# Nanobody variants against a DUF2383 domain-containing protein

The target is a DUF2383 domain-containing protein from Eubacteriales.

Target sequence: MQLSQKEKMLLEDLKSHEQMFAQKCSEFANQAQDPQLKQIFQNMAQHEQQHVRKIDQSLSQTSGTSGQSQGMTGQKDSMLCHDMLSTEKYLSGAYNTVIFEIQDTSLRQDLNSIQSEKQRQGEEIFRYMQSKGMYTVH

Starting nanobody, numbered sequentially rather than by an antibody scheme: QLQLVESGGGLVQAGGSLRLSCTASGSTLNMGWFRQGPGKEREFVAYIALFDGSTYYADSVKGRFTISRDNAKNTLYLQMNSLKSEDTAVYYCAASVFRLFLADYVWGKGTRVTVSS

In silico complex, binder last:
Amino acid sequence: MQLSQKEKMLLEDLKSHEQMFAQKCSEFANQAQDPQLKQIFQNMAQHEQQHVRKIDQSLSQTSGTSGQSQGMTGQKDSMLCHDMLSTEKYLSGAYNTVIFEIQDTSLRQDLNSIQSEKQRQGEEIFRYMQSKGMYTVH
Amino acid sequence: QLQLVESGGGLVQAGGSLRLSCTASGSTLNMGWFRQGPGKEREFVAYIALFDGSTYYADSVKGRFTISRDNAKNTLYLQMNSLKSEDTAVYYCAASVFRLFLADYVWGKGTRVTVSS
């Protein structure tokens, strides 16, 4: 598969955002007080690493990983959930933007699948918040 | 606000070398160099990924230019060897930032490189 220069840069940018998000998921899993929420964030961290590897396959590169945890004290679980939903919303939009720039249909489908997973992860967090009475008013 | 400041531009003879620097005032993800020649649109030169250091080059500079990054100093470099008159341009540093819209880079003001024959 021959990627254009623009496609390579977009995929690298998307990958870097996913790597930051994977780090964030791991950090938030450590901070979460509720074991159920810890498990949700741990599972998300694993899935985000899979997304990084999928993007790397398109770039024909070895995967890079580096988790550097920065401890945060005293955050409430509701704040963690809101932050994660906001980040998922942002990343979902980033995938949408990149998909329209990709020539290869198979790669478009892969990115679309990852974007769909972000929607499911967002719903899982929303349902968790709903079950715990953590509401967002719009 | 994230600021990118380039330096190291100047006048150089064909076949010569220059090293450009770009210092970032805050956190960045991937970074790169672009250039704009007289009467031309801005074009890609080189790009480096934050996490694994992967590099990408425009065909016109491959083998002659080397991009590198010192994360501790928040500084991006471009080593330009075997310069040609076609390399005459204003060189811009660009950076991606977490949660900034993709393809909407933060840009420096540029540094001028003139290659005389």
């Amino acid at each position: 598969m021959q990627l254009s220069q623009k496609e390579k840069m977009l995929l690298e940018d998307l990958k870097s955002h996913e790597q930051m998000f994977a780090q964030k998921c791991s950090e938030f899993a450590n901070q979460a007080q509720d074991p159920q929420l810890k498990q949700i964030f741990q599972n998300m961290a694993q899935h985000e690493q899979q997304h990084v590897r999928k993007i790397d396959q398109s770039l024909s590169q070895t995967s890079g990983t580096s988790g550097q945890s920065q401890g945060m004290t005293g955050q409430k679980d509701s704040m963690l959930c809101h932050d994660m939903l906001s980040t998922e919303k942002y990343l979902s939009g980033a995938y949408n933007t990149v998909i329209f720039e990709i020539q290869d249909t198979s790669l478009r489908q892969d990115l679309n699948s990852i974007q769909s997973e972000k929607q499911r992860q967002g719903e899982e967090i929303f349902r968790y918040m709903q079950s715990k009475g953590m509401y967002t008013v719009h | 606000q994230l600021q990118l400041v380039e330096s190291g531009g100047g006048l150089v003879q064909a076949g010569g070398s220059l090293r450009l620097s770009c210092t970032a005032s805050g956190s960045t993800l991937n970074m790169g160099w672009f250039r704009q020649g007289p009467g031309k649109e801005r074009e890609f030169v080189a790009y480096i990924a934050l996490f694994d250091g992967s590099t990408y080059y425009a065909d016109s500079v491959k083998g002659r230019f080397t991009i590198s990054r010192d994360n501790a100093k928040n500084t991006l470099y471009l080593q330009m060897n075997s310069l040609k008159s076609e390399d005459t341009a204003v060189y811009y540093c660009a950076a991606s930032v977490f949660r900034l819209f993709l393809a909407d880079y933060v840009w420096g003001k540029g540094t001028r490189v003139t290659v005389s024959s």

All structures here are computed, and each change in binding reflects how a structure prediction model rates that variant's interface, not a measurement.

## Mutant 1: F101S

The binder's Phe101, in CDR3, becomes a small, polar serine. The starting design has no reliable placement on the target, so the contacts of Phe101 are unknown. Predicted binding is weaker, and the starting design remains the current lead. The mutant cannot be placed reliably either, which leaves no contacts to explain the drop.

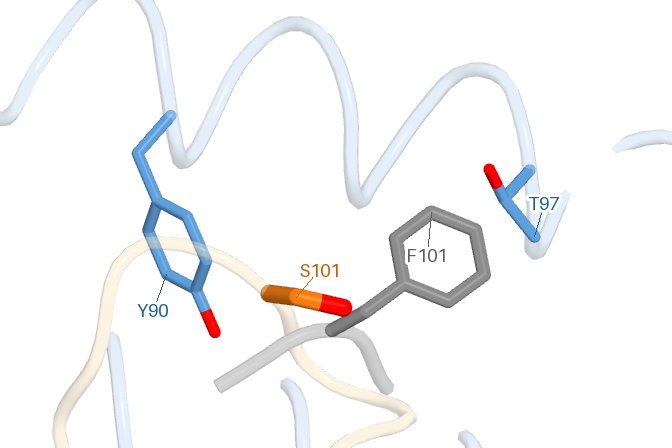
F101S near the target's Tyr90 and Thr97, with the old side chain in gray, the new one in orange and target residues in blue. Here and below, any dashes link polar atoms that lie close in one sampled model; the discussion ignores those that don't recur across predictions.

## Mutant 2: Y47G and R99N

Two binder swaps come together: Tyr47, at the start of CDR2, becomes glycine, and Arg99 in CDR3 becomes asparagine. Neither old residue has contacts that can be trusted. The pair weakens predicted binding and is dropped. The docking stays uncertain, and the loss cannot be assigned to either swap.

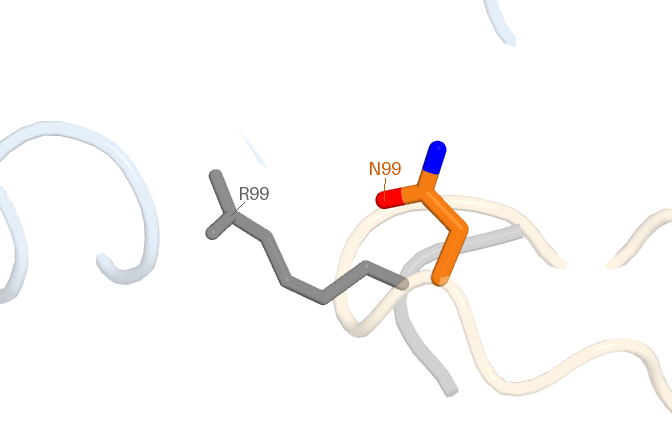
R99N, with the old binder laid onto the new pose and no target residue near enough to draw.

## Mutant 3: D52S

Serine replaces the binder's Asp52, an acidic CDR2 residue whose partners are also undefined. Predicted binding is stronger, and this mutant becomes the current lead.

The nanobody now settles into a confident position, with Ser52 lightly touching the target's Glu12, Lys15, Gln61, Thr62 and Gly64. An aspartate here would probably be repelled by Glu12, whereas serine stays polar without carrying a charge.

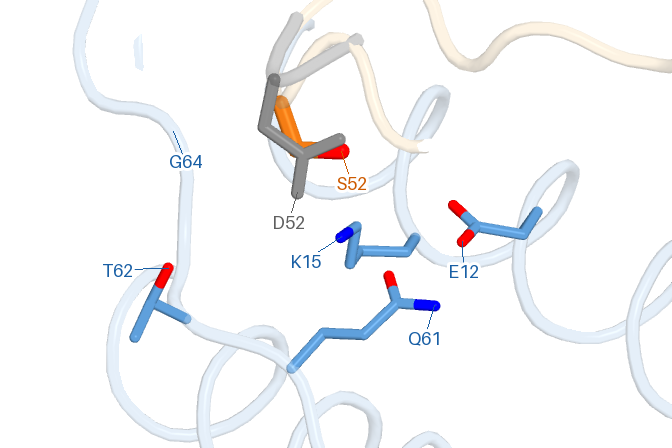
D52S among the target's Glu12, Lys15, Gln61, Thr62 and Gly64.

## Mutant 4: F51P and Y56F

In CDR2, Phe51 becomes proline and Tyr56 becomes phenylalanine. Phe51 rests against the target's Ser16, Gln19, Met20, Ser66 and Gly67. Tyr56 lies on the target's Lys8 and Glu12 and hydrogen-bonds to Glu12 and Gln61.

Predicted binding is far weaker, so neither swap is kept. The complex no longer has a dependable arrangement. Proline removes a broad aromatic surface and may distort the loop, a plausible cause, although this mutant does not separate that from the loss of the tyrosine hydroxyl.

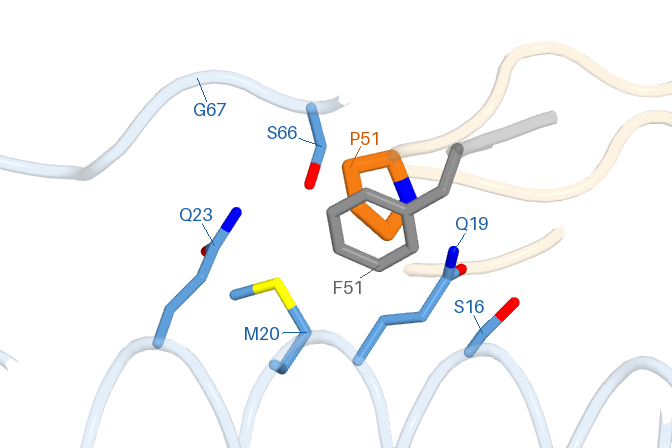
F51P with the target's Ser16, Gln19, Met20, Gln23, Ser66 and Gly67.

## Mutant 5: F98V

The binder's Phe98, whose ring reaches from CDR3 to the target's His17 and Met20, is swapped for valine. The result is weaker predicted binding, and the current lead stands. Val98 cannot be located on the target with confidence. Valine is hydrophobic too, so the position likely needs the reach or flat face of the ring.

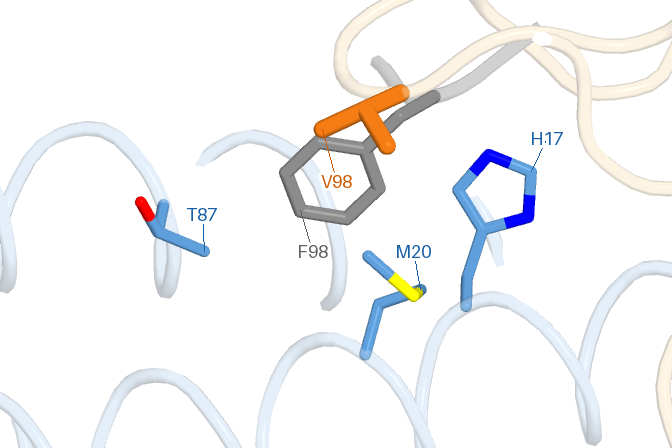
F98V beside the target's His17, Met20 and Thr87.

## Mutant 6: Y47S

Serine takes the place of the binder's Tyr47, which leans on the target's Met9 and hydrogen-bonds to Asp13. Predicted binding becomes much weaker, and Tyr47 stays. The mutant loses its well-defined docking. Serine keeps a hydroxyl but probably lacks the nonpolar bulk to cover Met9.

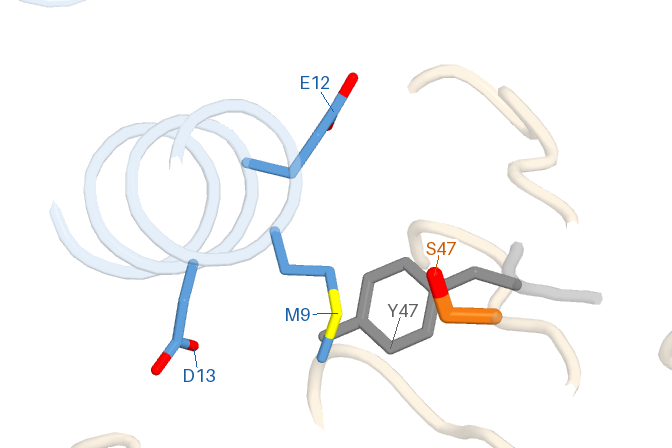
Y47S with the target's Met9, Glu12 and Asp13.

## Mutant 7: S96K

Ser96, near the base of the binder's CDR3, only grazes the target's Asp13 and is swapped for lysine. Predicted binding is far stronger, and S96K joins D52S in the current lead.

Lys96 lies against Asp13 and forms a salt bridge with it. The binder's Tyr47 also closes onto Asp13, Ser52 gains a hydrogen bond to the target's Glu12, and Tyr56 meets the target's Gln5. Hydrogen bonds from the binder's Val97 backbone to His17 and from its Tyr105 to Asp13 are lost. A long, positive side chain that reaches the acidic face of this helix appears to more than repay those losses.

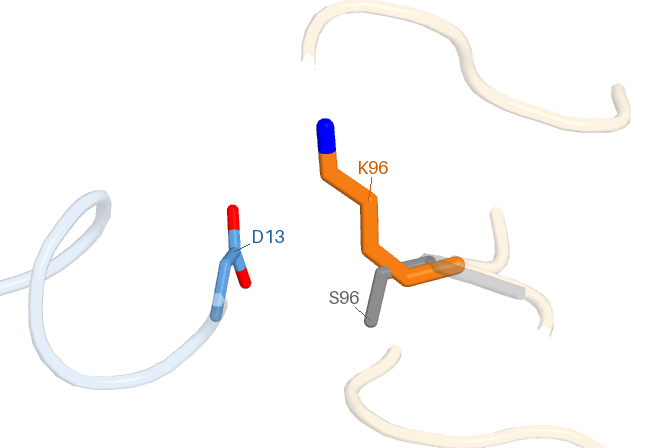
S96K next to the target's Asp13.

## Mutant 8: L50R and R99G

The binder's Leu50 in CDR2 becomes arginine, and its Arg99 becomes glycine. Leu50 just brushes the target's Gly67. Arg99 does much more on the target: it forms a salt bridge with Asp83, lies along Ser86, Thr87 and Tyr90, hydrogen-bonds to Thr87 and makes a backbone hydrogen bond to His17. It also sits close to the like-charged Lys24.

Together the swaps strengthen predicted binding, and both are carried forward. Arg50 has only slight contact with the target's Ser16, while Gly99 makes a backbone hydrogen bond to Tyr90. The binder's Asn30 gains a hydrogen bond to Ser16, and its Tyr47 gains one to the Met9 backbone along with packing against Glu12. Relief of repulsion from Lys24, or a more adaptable CDR3 backbone, may outweigh the lost salt bridge, but neither swap is tested alone.

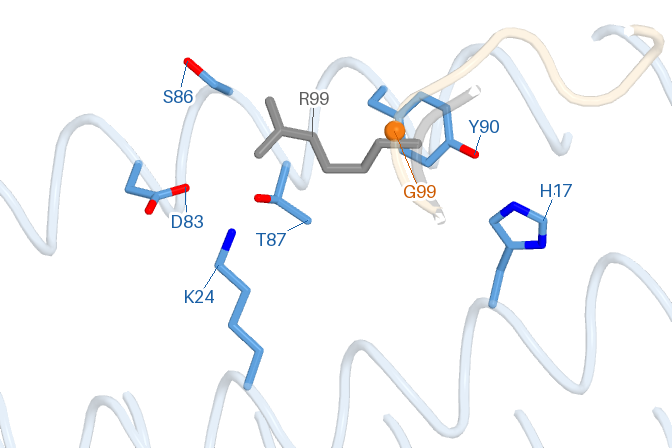
R99G with the target's His17, Lys24, Asp83, Ser86, Thr87 and Tyr90.

## Mutant 9: F101P

Proline replaces the binder's Phe101, which makes only glancing contact with the target's Tyr90. Predicted binding comes out stronger, making this the current lead.

Pro101 touches Tyr90 just as lightly. The changes occur at its neighbors: Leu102 now packs against the target's Val98, and Phe98 leaves the target's Phe21. Proline may help by holding CDR3 in a shape that seats Leu102 better.

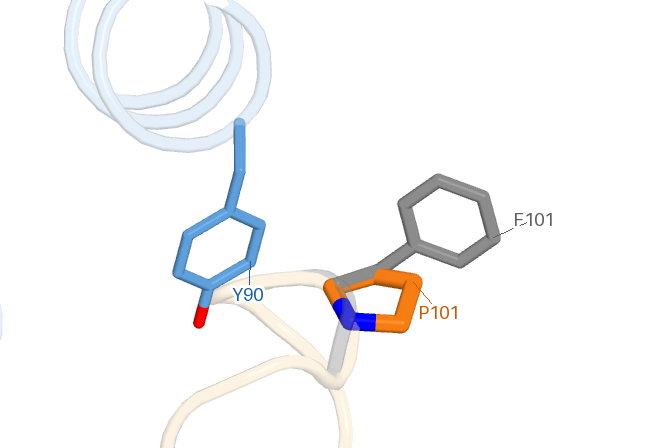
F101P beside the target's Tyr90.

## Mutant 10: A49P and S54T

Two CDR2 residues change, Ala49 to proline and Ser54 to threonine. Ala49 skims the target's Glu12 and Ser16, and Ser54 hydrogen-bonds to the target's Glu12 and Gln61. Predicted binding is about the same, and the current lead is retained.

Pro49 presses against Glu12, while Thr54 loses the hydrogen bonds and keeps only faint contact. A gain may be offsetting a loss, or neither change may matter much.

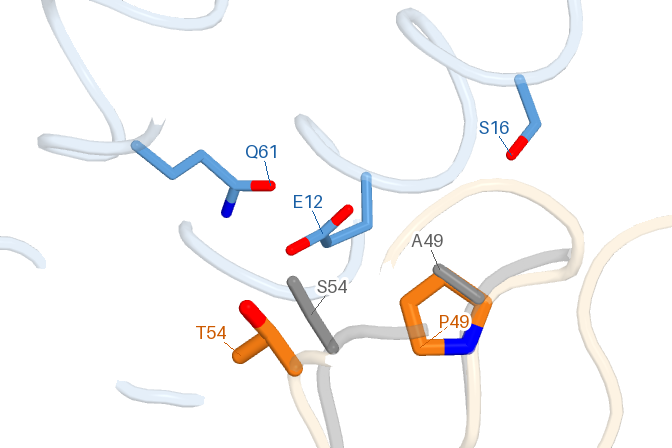
S54T and A49P with the target's Glu12, Ser16 and Gln61.

## Mutant 11: N30H

The binder's Asn30, in CDR1, becomes histidine. The asparagine hydrogen-bonds to the target's Asp13 and Ser16 and to the backbone of Glu12. This swap makes predicted binding far weaker and is discarded. No trustworthy complex remains. The compact amide seems to fit a tight polar site on the helix, where a larger ring probably cannot reproduce its hydrogen-bond geometry.

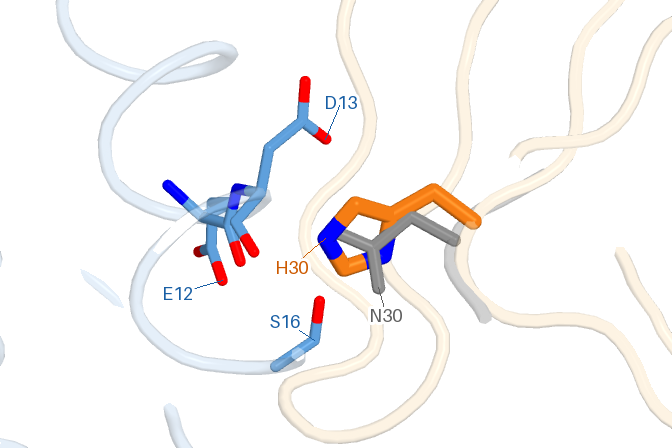
N30H facing the target's Glu12, Asp13 and Ser16.

## Mutant 12: G99W and P101L

In CDR3, Gly99 becomes tryptophan and Pro101 becomes leucine. Gly99 has a backbone hydrogen bond to the target's Tyr90, which Pro101 only grazes. Predicted binding is much weaker, and the current lead keeps its glycine and proline.

Both new residues scarcely reach Tyr90, and the hydrogen bond at position 99 is gone. The binder's Phe98 trades the target's Tyr90 for Phe21, and Leu102 loses the target's Val98. This reverses the packing shifts seen with F101P and suggests a change in loop shape, though either swap could be responsible.

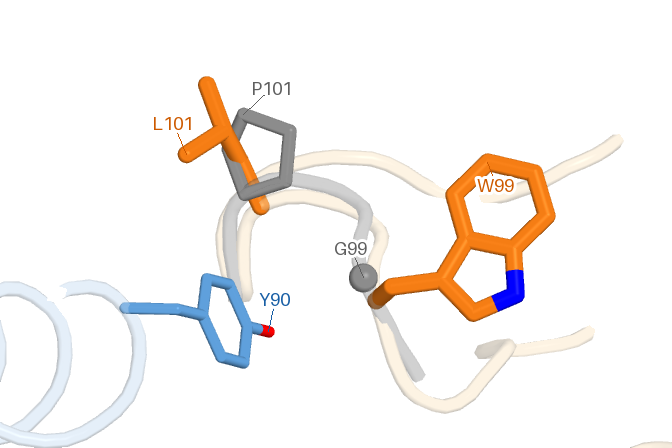
G99W and P101L near the target's Tyr90.

## Mutant 13: Y56I

Isoleucine replaces the binder's Tyr56, which now covers the target's Gln5, Lys8, Met9 and Glu12 and hydrogen-bonds to Glu12. Predicted binding holds roughly level, and the swap is not adopted.

Ile56 keeps contact with Lys8 and Met9, and the binder's framework residue Phe44 picks up Gln5. Nonpolar packing seems sufficient here. That also hints that the proline, more than the missing hydroxyl, hurts the F51P and Y56F pair.

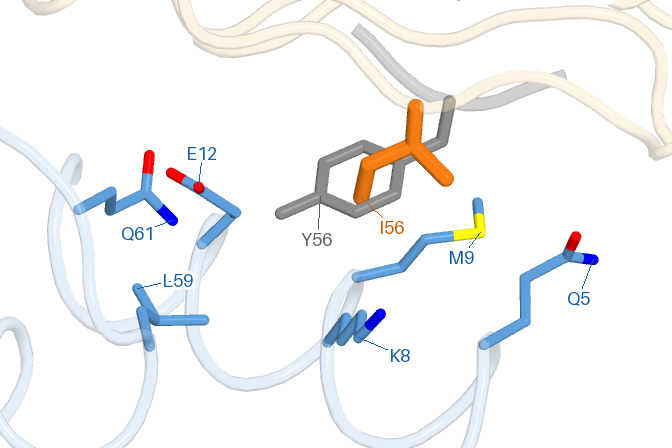
Y56I with the target's Gln5, Lys8, Met9, Glu12, Leu59 and Gln61.

## Mutant 14: R50T

The binder's Arg50, in marginal contact with the target's Ser16, becomes threonine. There is little change in predicted binding, so Arg50 stays. Thr50 is equally peripheral, while the binder's Leu29 and Ala49 gain packing against the target's Ser16 and Glu12, respectively. Position 50 apparently needs no positive charge, which makes R99G the likelier, though unproven, source of the gain in mutant 8.

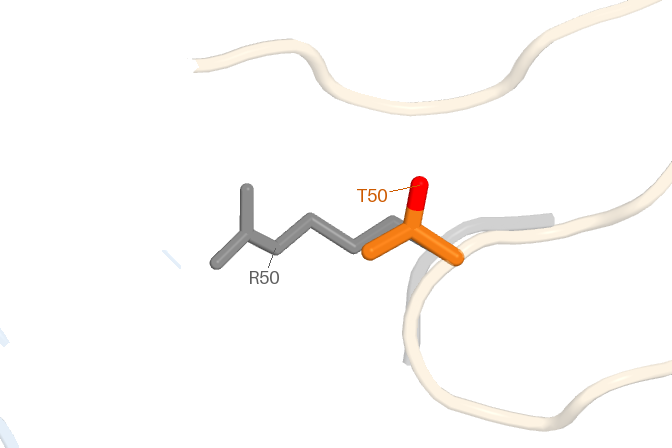
R50T, with no target residue close enough to be shown.

## Mutant 15: Y47I

The binder's Tyr47 is swapped for isoleucine. In the current lead it sits against the target's Met9 and Glu12 and hydrogen-bonds to Asp13. Predicted binding is essentially unchanged, and the tyrosine is kept.

Ile47 retains only the Met9 packing. The binder's Leu29 and Phe44 gain contact with the target's Ser16 and Gln5, respectively, while its Ser54 loses the hydrogen bond to Glu12 and its Tyr56 lifts off Gln5 and Met9. Since isoleucine is tolerated here and serine is costly in an earlier lead, hydrophobic bulk probably matters more than the hydroxyl.

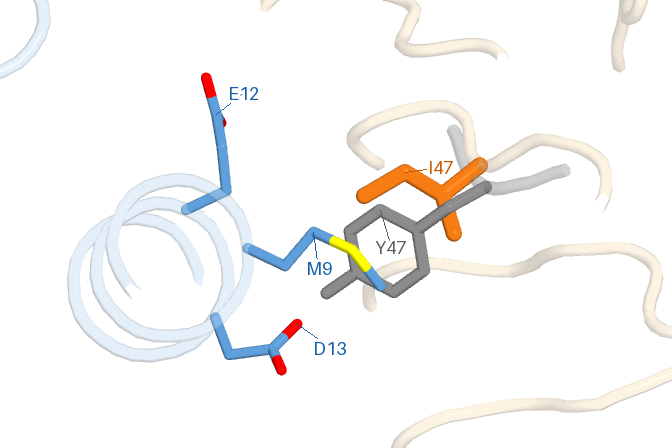
Y47I with the target's Met9, Glu12 and Asp13.

## The final design and what the target wants

The best design overall is mutant 9, which carries L50R, D52S, S96K, R99G and F101P. Its predicted binding is far stronger than that of the starting design, and its interface is modelled with confidence.

Final sequence: QLQLVESGGGLVQAGGSLRLSCTASGSTLNMGWFRQGPGKEREFVAYIARFSGSTYYADSVKGRFTISRDNAKNTLYLQMNSLKSEDTAVYYCAAKVFGLPLADYVWGKGTRVTVSS

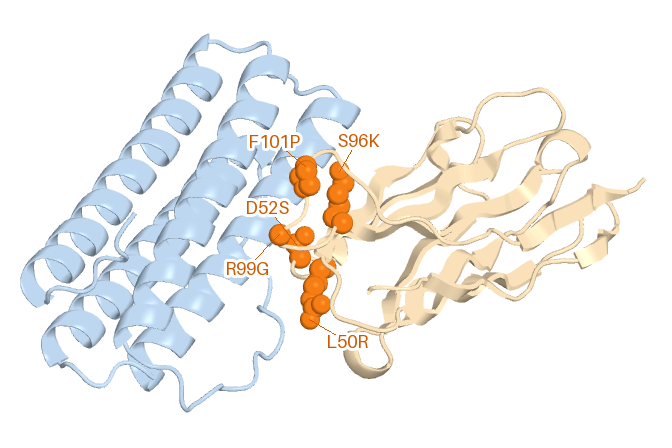
The whole final complex, with the target in pale blue, the binder in pale orange and the side chains that differ from the start as orange spheres.

The predictions favor a binder that covers two helical stretches of the target, Gln5 to Met20 and Thr87 to Val98. At the target's acidic Glu12 and Asp13, they favor a lysine at binder position 96 for a salt bridge, a small neutral residue at 52, and an asparagine at 30 for closely fitted hydrogen bonds.

Around this polar center they favor hydrophobic cover. The binder's Phe98 spans the target's His17, Met20, Thr87 and Tyr90, its Phe51 covers Ser16, Gln19 and Met20, and its Leu102, which is never varied, contacts both helices. Positions 47 and 56 each accept tyrosine or isoleucine over the target's Met9, and position 50 accepts arginine or threonine. In CDR3, Gly99 and Pro101 seem to support a shape that lets residues 99 and 100 make backbone hydrogen bonds to the target's Tyr90.

The predictions argue against an aspartate at binder position 52, histidine at 30, serine at 47 or 101, and valine at 98. From paired swaps only, they also caution against proline at 51 and against tryptophan at 99 combined with leucine at 101.